Researcher: The target is UPF0342 protein FC27_GL000006, from Lactobacillaceae: MNIYDSANKLEQDLRASTEVSDLKLAFEAVKANDLAYKLFDKVQNEQFALQQKQMQGQEITDDDVEQMHKLTDQLQNFQEITNLMEKEKKVDSMMQELNKIISKPIAEIYQC

The starting antibody Fv, numbered sequentially along each chain, is: VH: QVQLVQSGAEVKKPGASVKVSCKAFGFTFFNPGVHWVRQAPGQGLEWVGWININNGNTNYAQKFQGRVTMTRDTSISTAYMELSRLRSDDTAVYYCARDGFLFWALAIWGQGTMVTVSS VL: DIQMTQSPSSVSASVGDRVTIACRASESLFITLNWYQQRPGKAPQLLIYAVDVLNSGVPSRFSGSGSGTDFTLTINSLQPEDFATYYCQQYFFPLLTFGGGTKLEIK

Here is the predicted structure of the unmutated complex.
């Protein structure tokens, strides 16, 4: 058993986990609601556009920020999106615990 | 657990520049962002900006645009914040912090670096 | 700009009390509000993220709640180490914004 066999096993277990499975199902529910999915996609596209504006040296204006807030405020109107965010919280918690486990042998060398 | 250790206190005159370092000890696989937050004496927290230590991309608060530069040196696990054209109201403790996985929470903080700007 | 207003700016309480600290955003927030504790002379520490998720190692006497523009940090049965300043914080790309803080003092 080498470290990379263990890593591949972890990837398989992660894929099969309740947390990741629930996240996948929650995202499929968003995609199945055309209005929710269009809003989700529009928010992502706007975030990307603002990132590109910043990378090109352009200032993010108050109007840009206000536009983004108006869009994201609409997200809470959709149960599918609210549910997606709840599943994301569980995945985040799991990933933080995995990071603690994986980093523990190195952290112990420094007497943490 | 990642620990962030910052460079020591600085005393500067108006018009000068300061460069604060933030060295990471330990490992994280998920969190590429380093944030800089300052706190003037007796005041609240103020976000200065952010750098992605993997690709070097930055976002700065508009108040600091044009005066702040954030860089990193991945070979020594260190991020830097440089603030130029210092004014007396830049006197503050400057913190570095690492973001979390999904929610941009500042999970790990450095000890802070006092920067004093006085004539 | 999103502005974060914390109230009260300070509160006096005794060990064992239940304290509620409010944070109001100028625009509706969606799951992007975090809470920090800062003891005198120390760096801030993450307490709660994503409105209601306790950070690792945070005692269960702390809780977060809220939606829309109104969010709450609650401390049940105050302990001596809880006397500190508390900040809320939101993130909407590209901005990260802190509230003005609430100082919790011993009565």
């Amino acid at each position: 058993m080498n470290i990379y066999d263990s890593a591949n096993k972890l990837e398989q277990d992660l894929r099969a986990s309740t947390e990741v499975s629930d996240l996948k199902l929650a995202f499929e529910a968003v995609k199945a609601n055309d209005l929710a999915y269009k809003l989700f996609d529009k928010v992502q596209n706007e975030q990307f556009a603002l990132q590109q504006k910043q990378m090109q040296g352009q200032e993010i204006t108050d109007d840009d920020v206000e536009q983004m807030h108006k869009l994201t405020d609409q997200l809470q109107n959709f149960q599918e999106i609210t549910n997606l965010m709840e599943k994301e919280k569980k995945v985040d918690s799991m990933m933080q615990e995995l990071n603690k486990i994986i980093s523990k042998p190195i952290a112990e060398i420094y007497q943490c | 657990q990642v620990q962030l250790v910052q460079s020591g206190a600085e005393v500067k005159k108006p018009g000068a520049s300061v460069k604060v370092s933030c060295k990471a000890f330990g490992f994280t696989f998920f969190n590429p962002g380093v944030h800089w937050v300052r706190q003037a004496p007796g005041q609240g927290l103020e976000w200065v900006g952010w750098i992605n230590i993997n690709n070097g991309n930055t976002n700065y608060a508009q108040k600091f645009q044009g005066r702040v530069t954030m860089t990193r040196d991945t070979s020594i696990s260190t991020a830097y914040m440089e603030l130029s054209r210092l004014r007396s109201d830049d006197t503050a403790v400057y913190y570095c912090a690492r973001d979390g996985f999904l929610f941009w929470a500042l999970a790990i903080w450095g000890q802070g670096t006092m920067v004093t700007v006085s004539s | 700009d999103i502005q974060m207003t914390q109230s009260p700016s300070s509160v006096s309480a005794s060990v064992g009390d239940r304290v509620t600290i409010a944070c109001r955003a100028s625009e509706s927030l969606f799951i992007t509000l975090n809470w920090y504790q800062q003891r005198p002379g120390k760096a801030p520490q993450l307490l709660i993220y994503a409105v209601d998720v306790l950070n690792s190692g945070v005692p269960s006497r702390f809780s977060g709640s809220g939606s829309g523009t109104d969010f709450t940090l609650t401390i049940n049965s105050l302990q001596p180490e809880d006397f500190a300043t508390y900040y809320c914080q939101q993130y909407f790309f590209p901005l990260l914004t802190f509230g003005g803080g609430t100082k919790l003092e011993i009565k």

Modeller: All structures and outcomes here are computed predictions, not measurements.

Researcher: What does light F30E + light D52W do?

Modeller: It scores below the start, which remains the running best. Light Phe30 rests on target Leu75, Gln76, Ile81 and Met85, and light Asp52 forms a salt bridge with target Lys89. The edited antibody cannot be placed reliably, but a charge on that greasy patch and the loss of the bridge could each hurt.

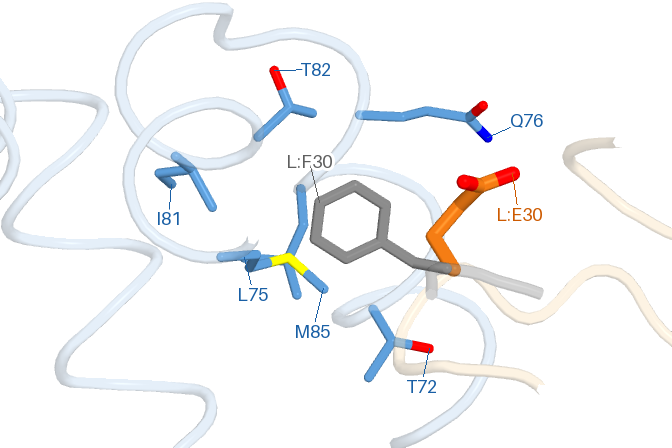
Light F30E, old side chain gray and new orange, beside target Leu75, Ile81 and Met85 in blue. Throughout, dashed lines are the polar contacts of just the one model drawn; only those that persist from model to model count as bonds in the text.

Researcher: And light I31F + light V53A?

Modeller: The pair is predicted to be helpful and becomes the running best. Light Ile31 touches target Met85 and Lys89; phenylalanine also reaches Thr82 and Glu86 on that helix. Light Ala53 only grazes target Lys89, where valine packed. The ring's wider coverage may explain the gain, though neither edit is tested alone.

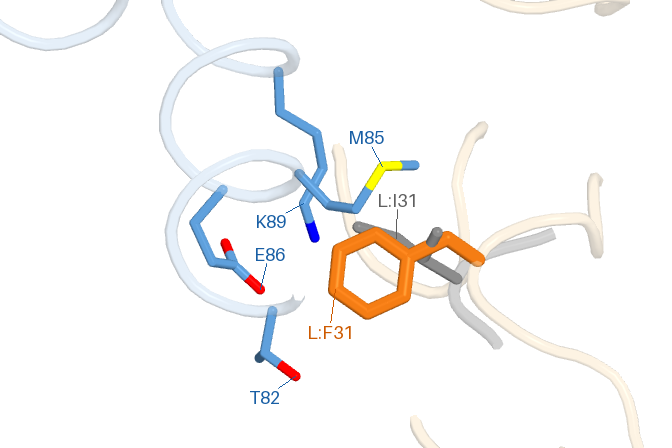
Light I31F with target Thr82, Met85, Glu86 and Lys89.

Researcher: What about heavy N59Y + light A50Y?

Modeller: That scores far below the running best. Heavy Asn59 meets target Gln54, while light Ala50 lies against target Lys89 and hydrogen-bonds to it through its backbone. The new arrangement is uncertain, but such a close approach may leave no room for tyrosine.

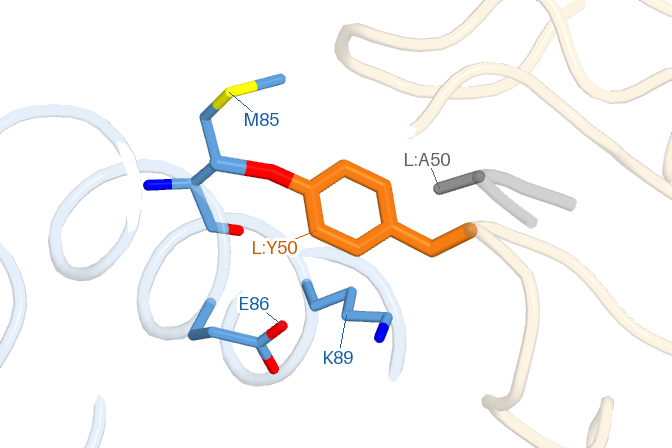
Light A50Y with target Met85, Glu86 and Lys89.

Researcher: Heavy F27L + light F31W?

Modeller: This is predicted to be harmful. Leucine at heavy 27 gives up the packing against target Ile102. Light Trp31 keeps target Met85 but loses Thr82, Glu86 and Lys89, so the larger ring covers less of the helix.

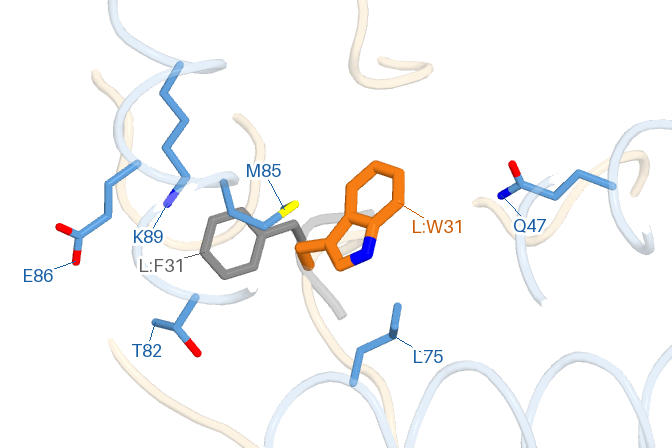
Light F31W with target Thr82, Met85, Glu86 and Lys89.

Researcher: How does light F92L + light P94G fare?

Modeller: It is predicted to be harmless, but is not carried forward. Light Phe92 lies on target Val65, Met68 and His69, whereas leucine just brushes Val65. Glycine at light 94 loses proline's contact with target Ile60. Those contacts appear dispensable.

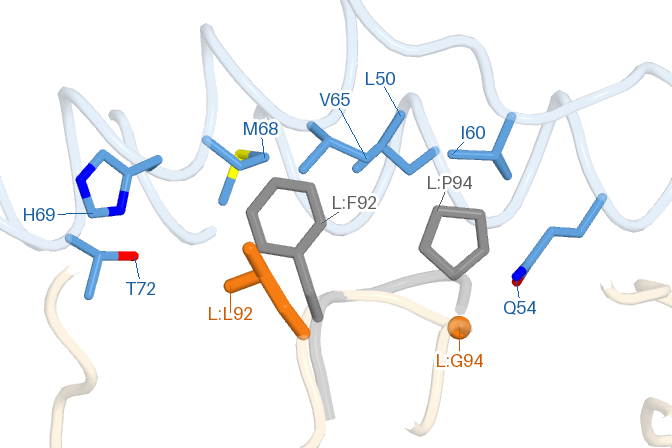
Light F92L + light P94G with target Ile60, Val65, Met68 and His69.

Researcher: And heavy W50T + light F92H?

Modeller: The design scores far below the running best and has no dependable placement. Histidine is more polar than light Phe92 and may suit target Val65 and Met68 poorly. Heavy Trp50 has no lasting target contact, though it could support the antibody's own loops.

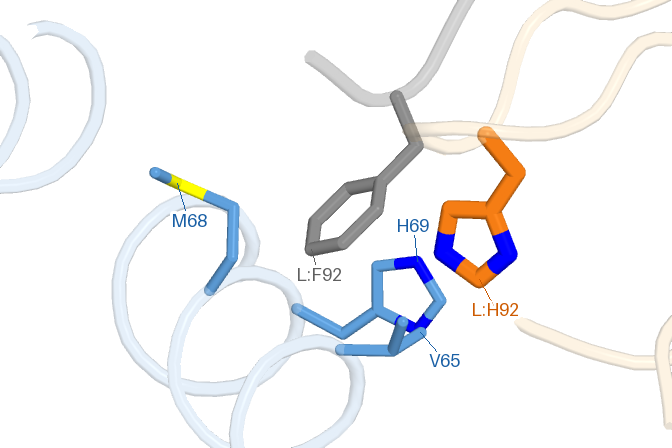
Light F92H with target Val65, Met68 and His69.

Researcher: What happens with heavy F29R + light S56N?

Modeller: It is predicted to be very harmful. Heavy Phe29 nestles among target Met95, Leu98, Asn99 and Ile102, and light Ser56 hydrogen-bonds to target Glu97 and Lys100. The new contacts are unresolved, but arginine plausibly fits that largely nonpolar patch badly, and asparagine may disturb serine's bonds.

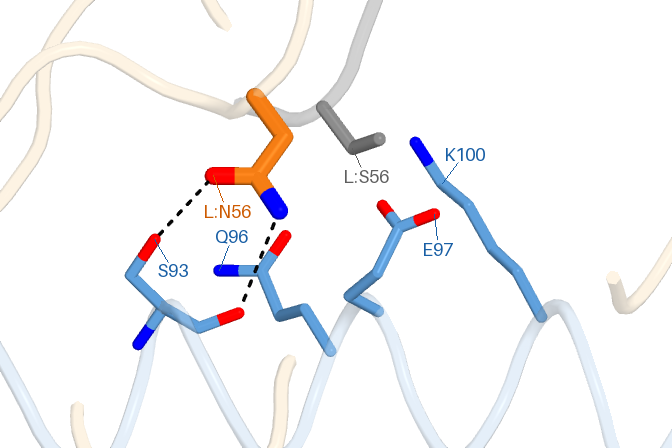
Light S56N with target Glu97 and Lys100.

Researcher: Heavy F27L + light F31H?

Modeller: This scores below the running best. Heavy Leu27 trades packing against target Ile102 for a backbone hydrogen bond to Ser103. Light His31, like tryptophan, retains only target Met85. Phenylalanine may fit better than either, but both designs share heavy F27L, which could also explain the drop.

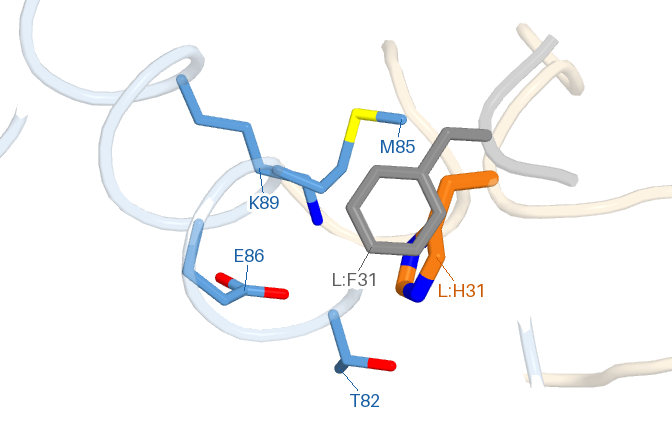
Light F31H with target Thr82, Met85, Glu86 and Lys89.

Researcher: What about heavy F27Y + light F93M?

Modeller: The pair is predicted to be strongly harmful. Tyrosine adds a hydroxyl to the ring touching target Ile102, and methionine removes a flat ring from target Gln47, Leu50 and Gln51. With no trustworthy structure, the cause stays open.

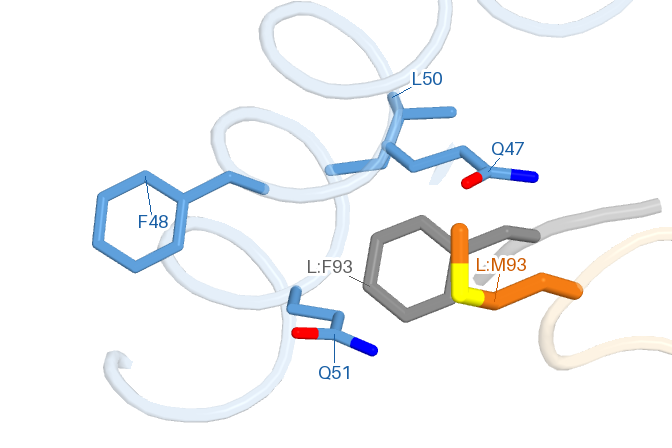
Light F93M with target Gln47, Leu50 and Gln51.

Researcher: And heavy N59H + light P94R?

Modeller: It scores below the running best. Heavy His59 keeps asparagine's contact with target Gln54 and adds a hydrogen bond. Light Arg94 leaves target Ile60 and merely skims Gln51 and Gln54. Glycine also loses Ile60 in a harmless pair, so arginine's bulk or charge is a likelier cost than that loss.

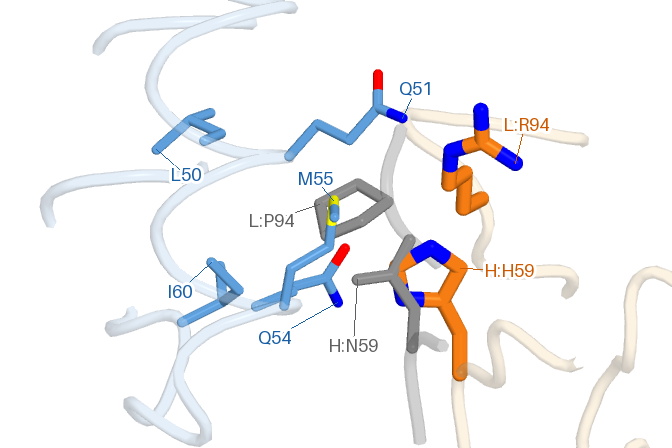
Heavy N59H + light P94R with target Gln51, Gln54 and Ile60.

Researcher: How about heavy F103H + light F92V?

Modeller: It scores about level with the running best, which stays. Heavy Phe103 spans target Met85, Glu88, Lys89 and Asp92; histidine keeps only Asp92 but hydrogen-bonds to it. Light Val92 still touches target Met68 and His69, while light Leu95 picks up target Val65. The gains may offset the losses.

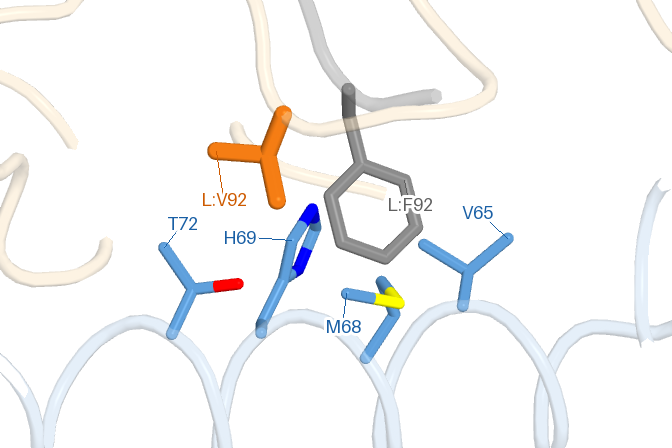
Light F92V with target Val65, Met68 and His69.

Researcher: Light F30M + light F93L?

Modeller: That scores far below the running best and yields no reliable complex. Both replacements are hydrophobic, which suggests that the target patch around Leu75, the one around Leu50, or both need a ring's shape as well as its greasiness.

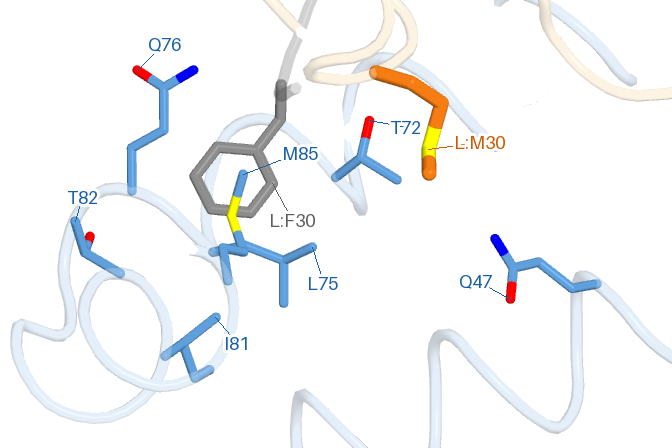
Light F30M with target Leu75, Gln76, Ile81 and Met85.

Researcher: What does heavy F29H + light F30L do?

Modeller: It is predicted to be very harmful, and the resulting geometry is unclear. Histidine brings polarity to the position facing target Met95 and Ile102, while leucine may underfill the space by target Leu75 and Ile81.

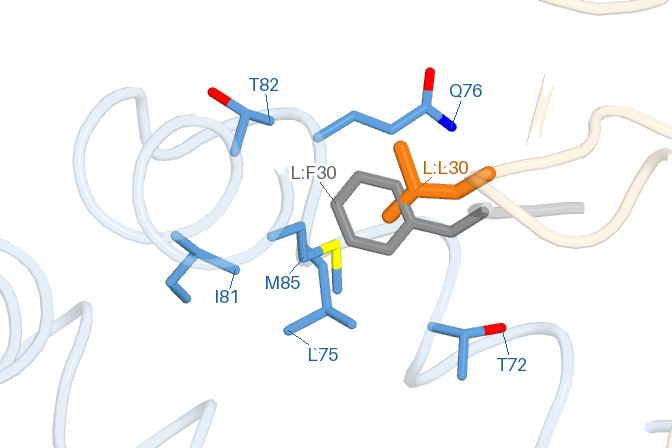
Light F30L with target Leu75, Gln76, Ile81 and Met85.

Researcher: And heavy L102D + light N55H?

Modeller: This scores above the running best and replaces it. Light His55 hydrogen-bonds to target Gln96, which asparagine hardly reaches, and heavy Phe101 gains contact there too. Heavy Asp102 loses leucine's packing on target Glu88, Val91 and Asp92, and sits near Glu88's like charge. The gains around target Gln96 may outweigh that repulsion.

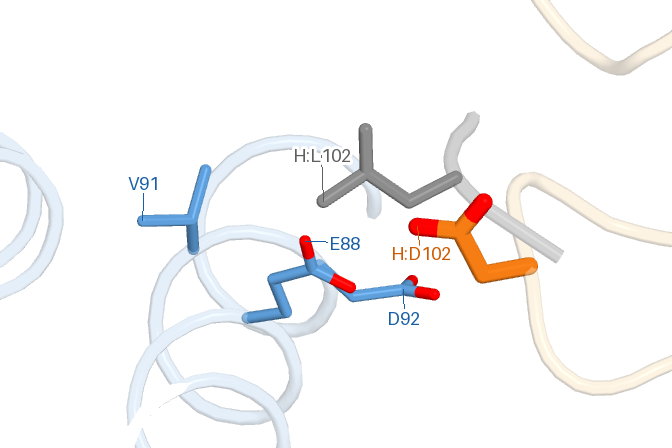
Heavy L102D with target Glu88, Val91 and Asp92.

Researcher: What about light F30Y + light P94Y?

Modeller: It scores far below the new running best, without a credible placement. Light Phe30's site, by target Leu75, Ile81 and Met85, may not accept a hydroxyl. Tyrosine could also crowd the spot where light Pro94 now meets target Val65.

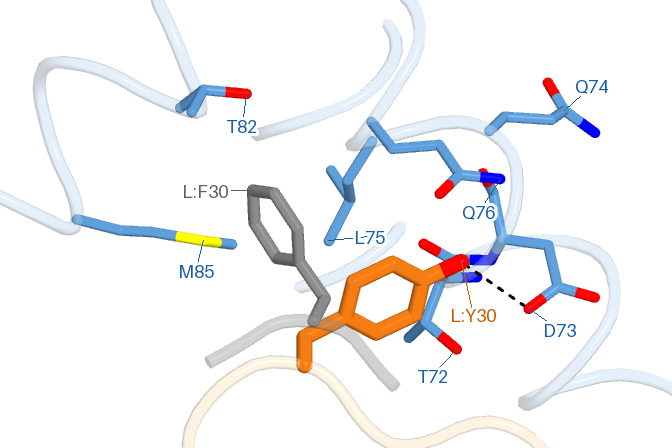
Light F30Y with target Leu75, Gln76 and Met85.

Researcher: Light S28H + light P94L?

Modeller: These edits are predicted to be severely harmful. Light Ser28 only skirts target Asp73 and Gln76, and light Pro94 touches target Val65. The new contacts cannot be assigned, though either larger side chain might cause crowding.

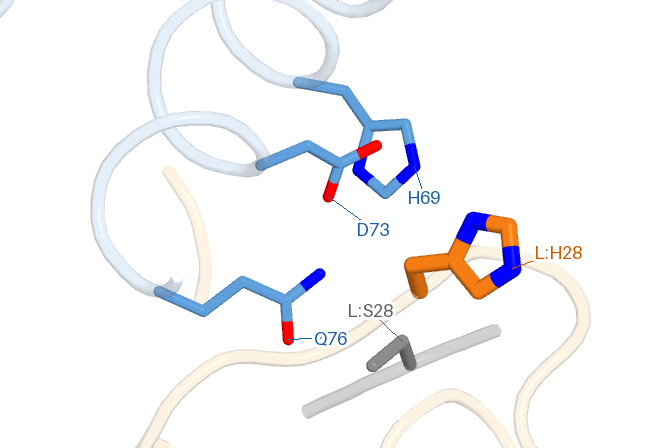
Light S28H with target His69, Asp73 and Gln76.

Researcher: How does light A53E + light S56Y fare?

Modeller: It scores far below the running best. Light Glu53 reaches further than alanine, lying against target Lys89 and forming a salt bridge with Lys90. Light Tyr56 touches target Glu97 and Lys100 but loses serine's hydrogen bonds to them, and heavy Phe101 leaves target Gln96. Those losses may cost more than the bridge returns.

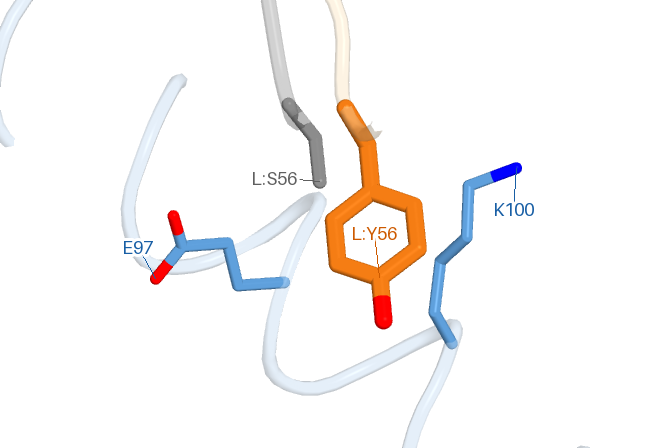
Light S56Y with target Glu97 and Lys100.

Researcher: And heavy D102L + heavy W104P?

Modeller: The pair is predicted to be helpful and becomes the running best. Restoring heavy Leu102 removes the like charge near target Glu88, and recovers packing on Val91 and Asp92 and a backbone hydrogen bond to Asp92. Neither tryptophan nor proline at heavy 104 touches the target steadily. Proline might shape the loop, but its share is unknown.

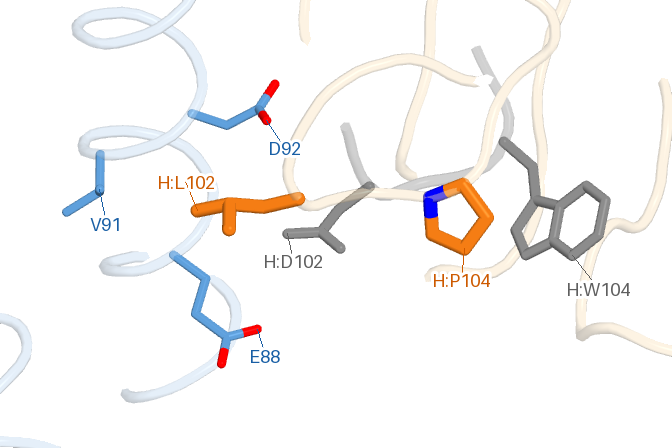
Heavy D102L + heavy W104P with target Glu88, Val91 and Asp92.

Researcher: Which design is best overall?

Modeller: The one carrying light I31F + light V53A + light N55H + heavy W104P. It scores far above the start, with a confidently predicted interface: VH: QVQLVQSGAEVKKPGASVKVSCKAFGFTFFNPGVHWVRQAPGQGLEWVGWININNGNTNYAQKFQGRVTMTRDTSISTAYMELSRLRSDDTAVYYCARDGFLFPALAIWGQGTMVTVSS VL: DIQMTQSPSSVSASVGDRVTIACRASESLFFTLNWYQQRPGKAPQLLIYAVDALHSGVPSRFSGSGSGTDFTLTINSLQPEDFATYYCQQYFFPLLTFGGGTKLEIK

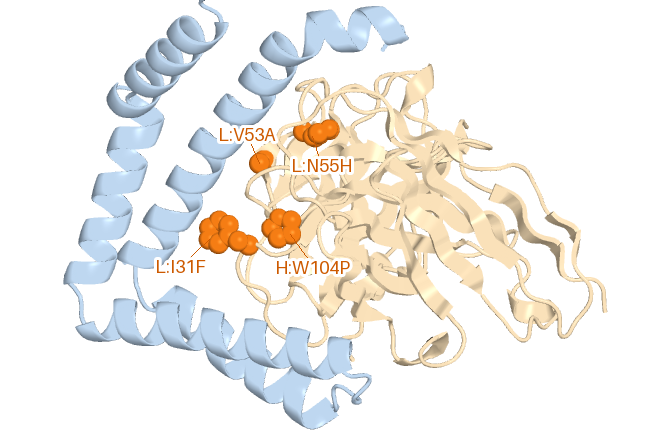
The final complex, with the target pale blue, the binder pale orange and side chains that differ from the start as orange spheres.

Researcher: What does this target want from a binder?

Modeller: The predictions favor hydrophobic side chains fitted against its helices: phenylalanines at light 30 and 31 around target Met85, heavy Phe29 by target Ile102, light Phe93 by target Gln51, and heavy Leu102 on target Val91. Polar contacts accompany them, with light Asp52 at target Lys89, light Tyr49 at target Asp92 and light Ser56 at target Glu97. Light 92 tolerates leucine or valine, and heavy 103 histidine, in the pairs tried.

Because the edits come in pairs, each position's preference is an inference. The predictions favor keeping light 50, 56 and 94 small, avoiding charged or polar groups on the nonpolar patches, and preserving light Phe30, since every design that replaces it scores below the running best.